# Design review: an antibody Fv against a Methylophilus DUF2171 protein

The target was a DUF2171 domain-containing protein from Methylophilus.

Target sequence: MPVVCSQGGQFATVDHLEGTDCIKLNKDSNGQHHYIPTSWVISTENGEVVVDRPGDEAMKNWSLTPIH

Starting Fv, with heavy (HC) and light (LC) chains each numbered sequentially: VH: EVQLVESGGGLVQPGRSLRLSCTASGFIFTDHFMSWVRQAPGKGLEWVAEIKSKALGDHTEYAESVKGRFTISRDDSKSIVYLQMNSLRTEDTALYYCTRLGRIILPETLYLFYAFDVWGKGTTVTVSS VL: DIQMTQSPSSVSASVGDRVTITCRASQSIGDRLNWYQQKPGKAPKLLIYAASTLQSGVPSRFSGSGSGTDFTLTISSLQPEDFASYFCQQSKKLPWTFGGGTKVEME

All structures and all shifts in binding were predicted computationally, and none was checked by measurement.

## Step 1: HC D31Q + R103G

HC D31, in CDR-H1, lay against target W40, hydrogen-bonded to it and formed a salt bridge with target R53. HC R103, in CDR-H3, hydrogen-bonded to the target backbone at S39 and V41 and paired with target D52.

The variant ranked worse than the starting design, which remained the parent. No reliable pose emerged. Both changes removed a charged partner for the target, so either could have been responsible.

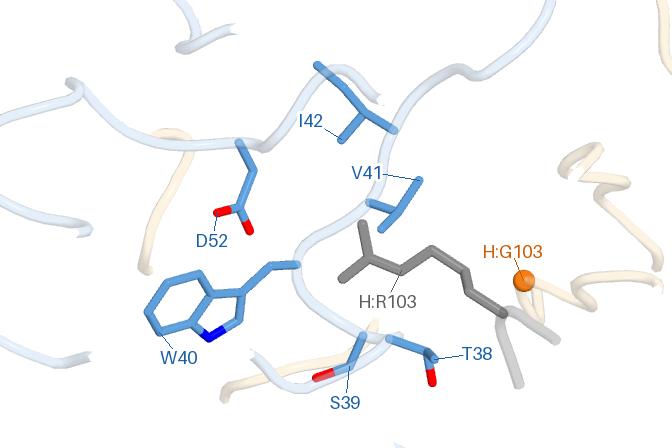
HC R103G beside target S39, V41 and D52, with the old side chain gray, the new one orange and target residues blue. Only one of the repeated predictions is pictured each time, with dashes for its possible hydrogen bonds; the text counts only contacts that most of the models share.

## Step 2: HC R103H

Histidine replaced the same arginine, which touched target S39, V41 and D52. Predicted affinity was much higher, and the variant became the parent.

HC H103 lost the salt bridge but kept the hydrogen bonds to the target backbone, and its own backbone bonded to target T38. Elsewhere, HC L112 gained packing against target T44, HC L110 lost its bond to that residue, and HC L56 left target I42. A compact polar ring probably fitted beside this helix better than a long, flexible cation.

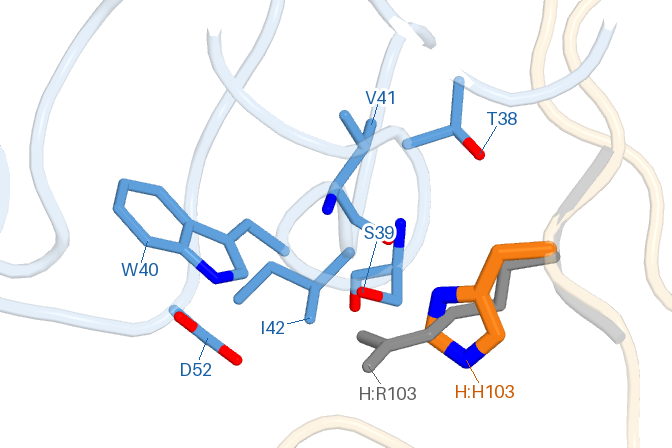
HC R103H with target T38, S39, V41 and D52.

## Step 3: HC I105T

HC I105, in CDR-H3, nestled among target L17, T38 and V41. With threonine there, the design scored far below the parent and could not be placed reliably on the target. Threonine is also branched but is smaller and polar, which suggested that this patch needed hydrocarbon cover.

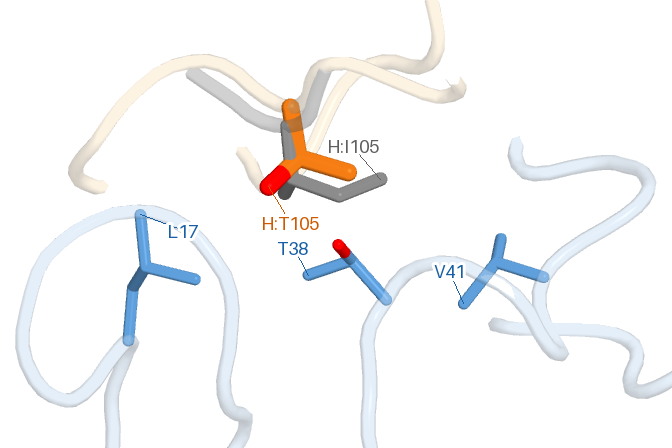
HC I105T with target L17, T38 and V41.

## Step 4: HC I105E + Y114W

These changes replaced the isoleucine facing target L17, T38 and V41, along with a CDR-H3 tyrosine that grazed target I42. The modelled interaction got much weaker, and the pose was uncertain. Burying a carboxylate in a largely nonpolar patch was a likely cost, although the tryptophan's effect could not be separated.

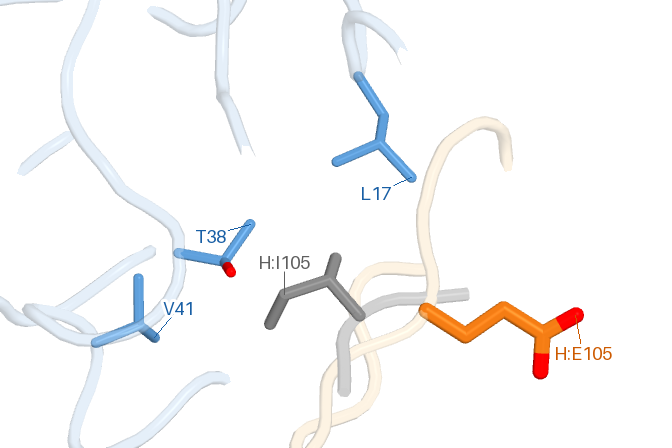
HC I105E beside target L17, T38 and V41.

## Step 5: HC L56M + L110N

HC L56, in CDR-H2, rested against target D52, while HC L110, in CDR-H3, covered target M1 and V14. Together the changes were predicted to diminish binding sharply. There was no dependable structure to inspect. Asparagine would be a poor partner for those nonpolar target residues, but the methionine may also have contributed.

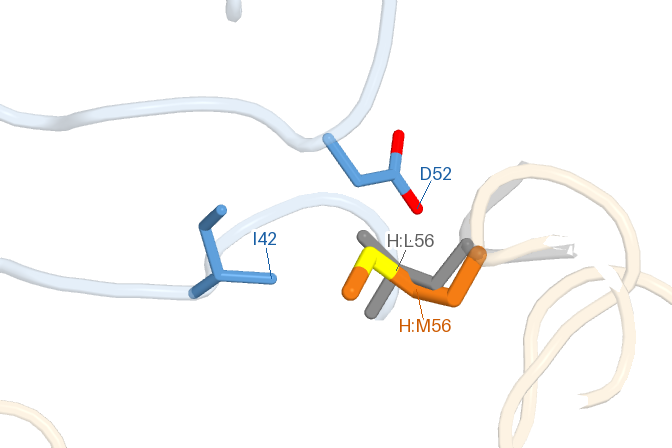
HC L56M near target I42 and D52, with the variant laid onto the parent's pose.

## Step 6: HC S53T

HC S53, in CDR-H2, only brushed target D52. The threonine variant ranked worse than the parent. It made the same marginal contact despite its extra methyl group, so the contacts did not explain the loss.

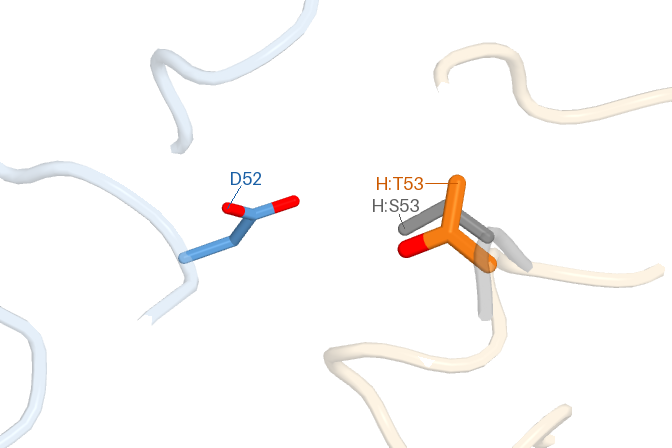
HC S53T next to target D52.

## Step 7: HC L110G + Y114W

HC L110 lay against target M1 and V14, and HC Y114 just reached target I42. Predicted affinity was far lower with both replaced, and no trustworthy pose was found.

Glycine removed a hydrophobic side chain and may have loosened the loop. However, HC Y114W was also present in step 4 and was never tried alone, so it could have contributed to both losses.

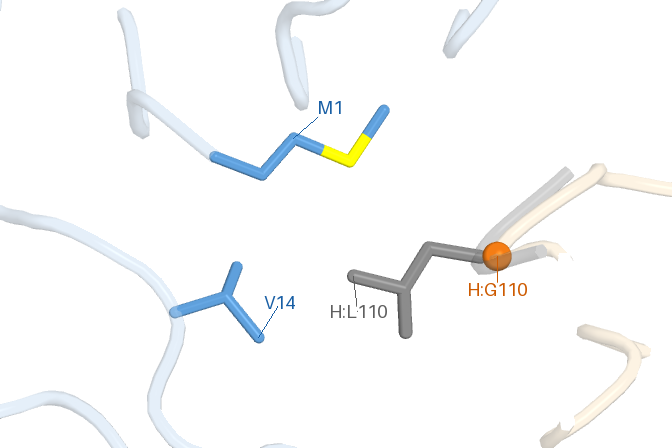
HC L110G with target M1 and V14.

## Step 8: HC H32V + L112H

HC H32, in CDR-H1, leaned on target S39. HC L112, in CDR-H3, contacted target V41, I42 and T44, and its backbone hydrogen-bonded to the last of these.

The pair scored below the parent, and the Fv adopted a different pose. HC V32 grazed target E45, while HC H112 met target S6 and V50 and paired backbones with S6. Losing the original packing may have unsettled the binding mode, though neither change was isolated.

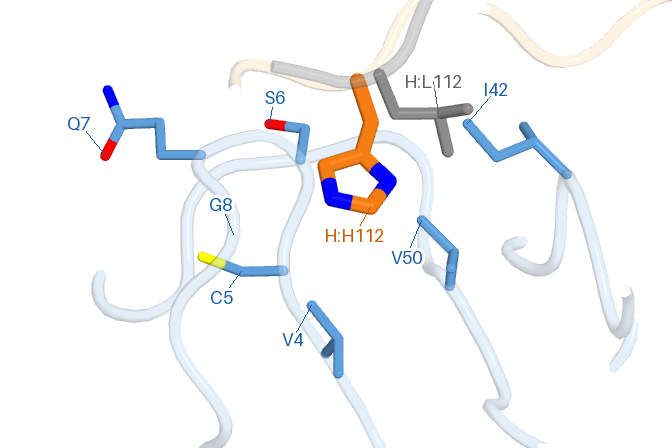
HC L112H near target S6, I42 and V50, with the parent laid onto the new pose.

## Step 9: HC Y111F + L112F

In CDR-H3, HC Y111 made only glancing contact with target T44, whereas HC L112 sat against target V41, I42 and T44. With phenylalanine at both positions, the modelled interaction got weaker.

Both residues kept their contacts. In addition, HC S53 hydrogen-bonded to target D52, HC I105 reached target I23, and HC L110 regained its backbone bond to target T44. These gains left the result unexplained and showed that more contacts need not mean a better rank.

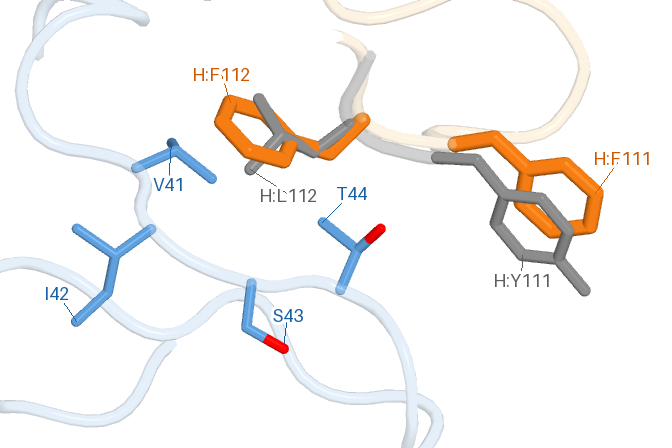
HC Y111F + L112F along target V41, I42, S43 and T44.

## Step 10: HC A55K

HC A55, in CDR-H2, sat against target D52 and R53. Lysine there was predicted to diminish binding.

It kept those contacts and added a salt bridge to target E57, while HC L56 shifted from target D52 to I42. The new ion pair may not have repaid the cost of restraining a flexible, positive side chain beside target R53.

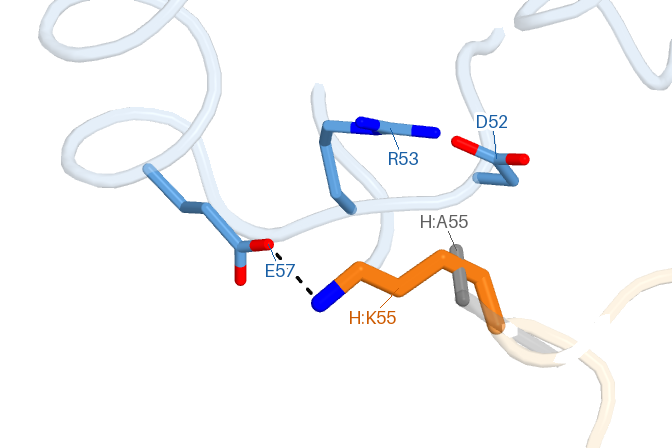
HC A55K with target D52, R53 and E57.

## Step 11: HC T109I

HC T109, in CDR-H3, lay at the fringe of the interface near target M1. The isoleucine variant ranked worse than the parent.

HC I109 made no persistent target contact. HC L110 recovered its backbone bond to target T44, but HC I105 lost touch with target L17, so the cost may have come indirectly through loop shape.

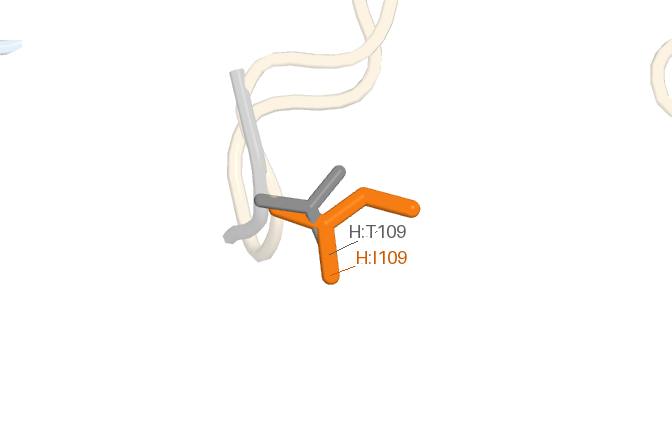
HC T109I, with no target residue close enough to be drawn.

## Step 12: HC D31G

HC D31 packed against and hydrogen-bonded to target W40, and paired with the charge of target R53. Glycine scored far below the parent.

Those interactions disappeared, leaving only a faint contact with target S39. As a single change, this pointed to the aspartate as an anchor, probably because its short acidic side chain could serve both target residues at once.

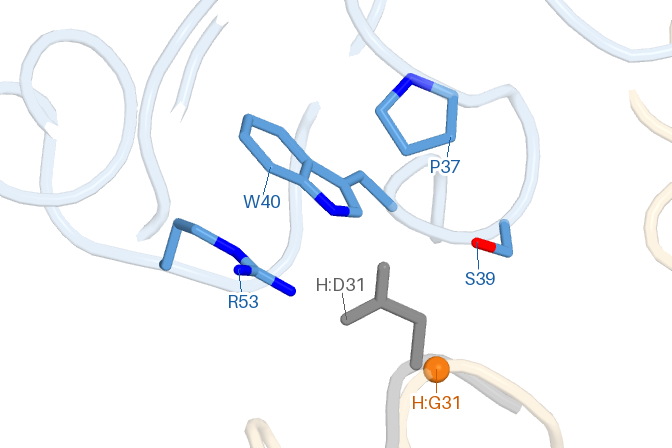
HC D31G with target P37, S39, W40 and R53.

## Step 13: HC A55F + L56R

In CDR-H2, HC A55 touched target D52 and R53, and HC L56 also touched target D52. The pair was predicted to boost binding and was carried forward as the new parent.

HC F55 spread across target D52, R53 and E57. HC R56 lay against target I42, formed a salt bridge with target D52 and took over from HC H103 the hydrogen bonds to the target backbone at S39 and V41. CDR-H2 thus supplied the polar contacts once made by HC R103, perhaps from a better angle.

HC D31 also gained a backbone bond to target S39, HC H103 and HC I104 settled against target T38 and T20 respectively, and HC L110 lost target V14. Neither change could be credited alone.

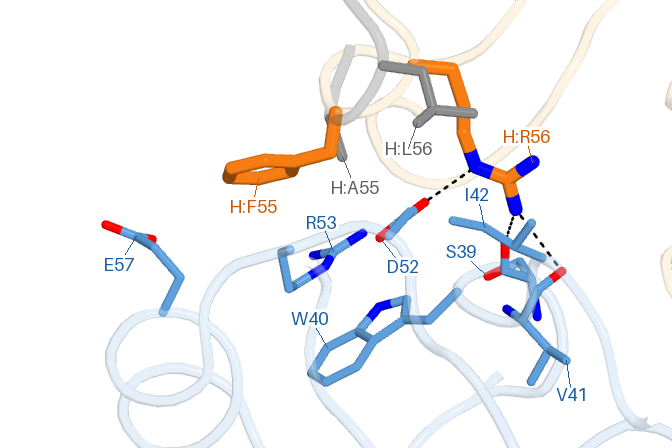
HC A55F + L56R with target S39, V41, I42, D52, R53 and E57.

## Step 14: HC H103Y + LC Y49F

HC H103 now rested on target T38 and S39, with a backbone bond to the former. LC Y49, a framework residue, skimmed target T20. The double change ranked far worse than the parent.

HC Y103 kept the histidine's contacts, but LC F49 had no lasting contact and HC D31 lost its backbone bond to target S39. The larger ring may have crowded the helix, although these small differences hardly explained so large a drop and the LC change was not ruled out.

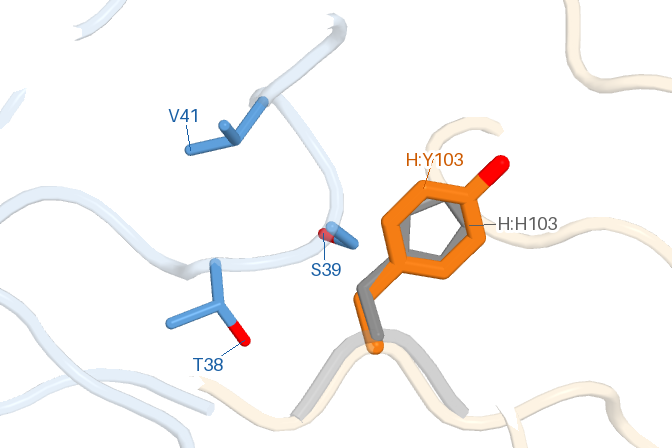
HC H103Y beside target T38, S39 and V41.

## Step 15: HC D31M + L112F

In this parent, HC D31 engaged target S39, W40 and R53, and HC L112 touched target V41. Predicted affinity was much lower after the changes, and the pose was unresolved.

Methionine cannot form the aspartate's salt bridge, so the result agreed with step 12. HC L112F, also present in step 9, may have added to the loss.

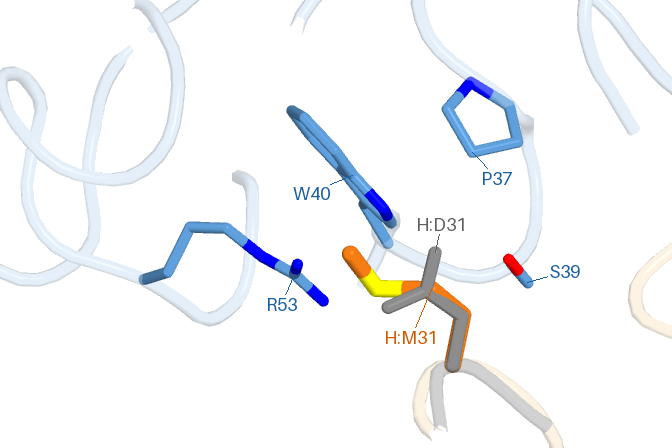
HC D31M near target S39, W40 and R53, with the variant laid onto the parent's pose.

## Step 16: HC F55D

HC F55 covered target D52, R53 and E57. Aspartate made the modelled interaction far weaker and left no convincing pose. The change removed a broad packing surface and probably brought a negative charge too close to target D52 and E57.

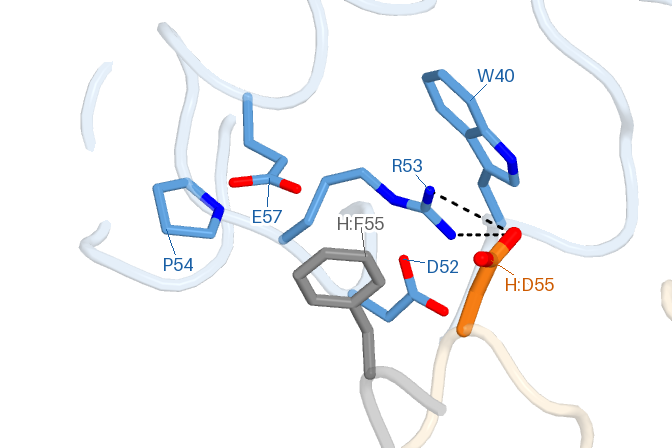
HC F55D with target W40, D52, R53 and E57.

## Step 17: HC L110F

HC L110 now contacted target M1 and L17, with a backbone hydrogen bond to target T44. Phenylalanine scored above the parent, and the change was kept.

HC F110 preserved those interactions and extended to target V14 and V49. The larger ring appeared to fill this hydrophobic patch more completely, consistent with the losses in variants carrying asparagine or glycine here.

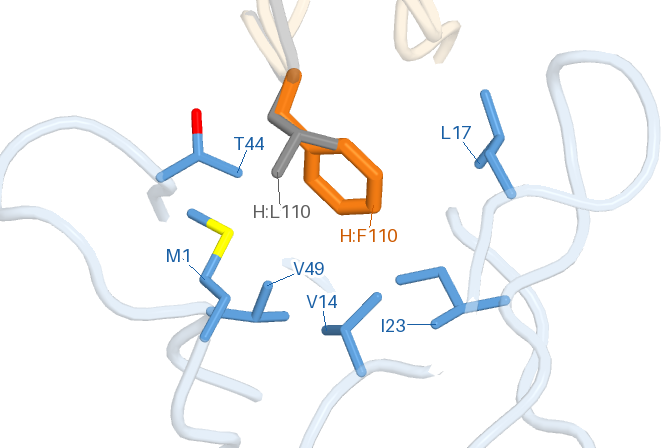
HC L110F among target M1, V14, L17, T44 and V49.

## Step 18: HC I105F

HC I105 fitted against target L17, T38 and V41 and shared a backbone-to-backbone hydrogen bond with target T20. Phenylalanine was predicted to diminish binding greatly, so the parent stood.

The ring kept those contacts and reached target T44, but its neighbours gave way: HC P107 lost target L17, HC F110 lost target V49 and HC L112 lost target V41. The extra bulk probably lifted the rest of the loop from the surface.

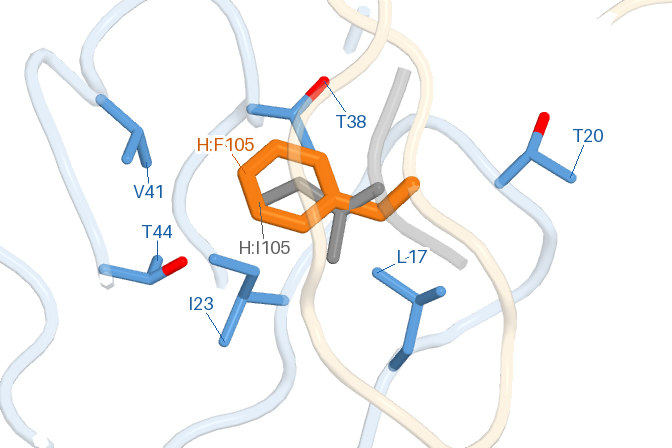
HC I105F among target L17, T20, T38, V41 and T44.

## Final design: HC A55F + L56R + R103H + L110F

The best design came from step 17 and included the changes from steps 2 and 13. It ranked far better than the start, and its interface was predicted with confidence.

Final sequence: VH: EVQLVESGGGLVQPGRSLRLSCTASGFIFTDHFMSWVRQAPGKGLEWVAEIKSKFRGDHTEYAESVKGRFTISRDDSKSIVYLQMNSLRTEDTALYYCTRLGHIILPETFYLFYAFDVWGKGTTVTVSS VL: DIQMTQSPSSVSASVGDRVTITCRASQSIGDRLNWYQQKPGKAPKLLIYAASTLQSGVPSRFSGSGSGTDFTLTISSLQPEDFASYFCQQSKKLPWTFGGGTKVEME

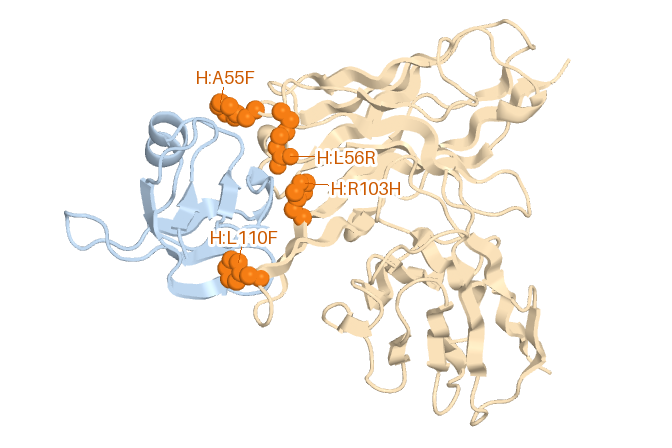
The whole final complex, with the target pale blue, the binder pale orange and side chains that differ from the start as orange spheres.

## What the predictions favored

The predictions favored closely fitted hydrophobic CDR-H3 residues over target M1, V14, L17, V41 and V49. HC 110 benefited from phenylalanine, whereas HC 105 did best with isoleucine, well ahead of both polar and bulkier replacements. HC P107 and HC L112 completed this surface, and every variant that replaced the leucine ranked worse, though always alongside another change.

On the polar side, they favored aspartate at HC 31 for target W40 and R53, and a compact histidine at HC 103 beside target T38 and S39. In CDR-H2, the preferred pair was an aromatic ring at HC 55 and an arginine at HC 56 that reached target D52 and the nearby backbone.

The predictions argued against removing the HC 31 carboxylate, putting either charge at HC 55, or altering the size or polarity of HC 105. Evidence against small or polar residues at HC 110, tyrosine at HC 103 and tryptophan at HC 114 came only from paired changes. Even the peripheral HC S53 and HC T109 ranked better unchanged, and an added contact or salt bridge was not enough to raise predicted affinity.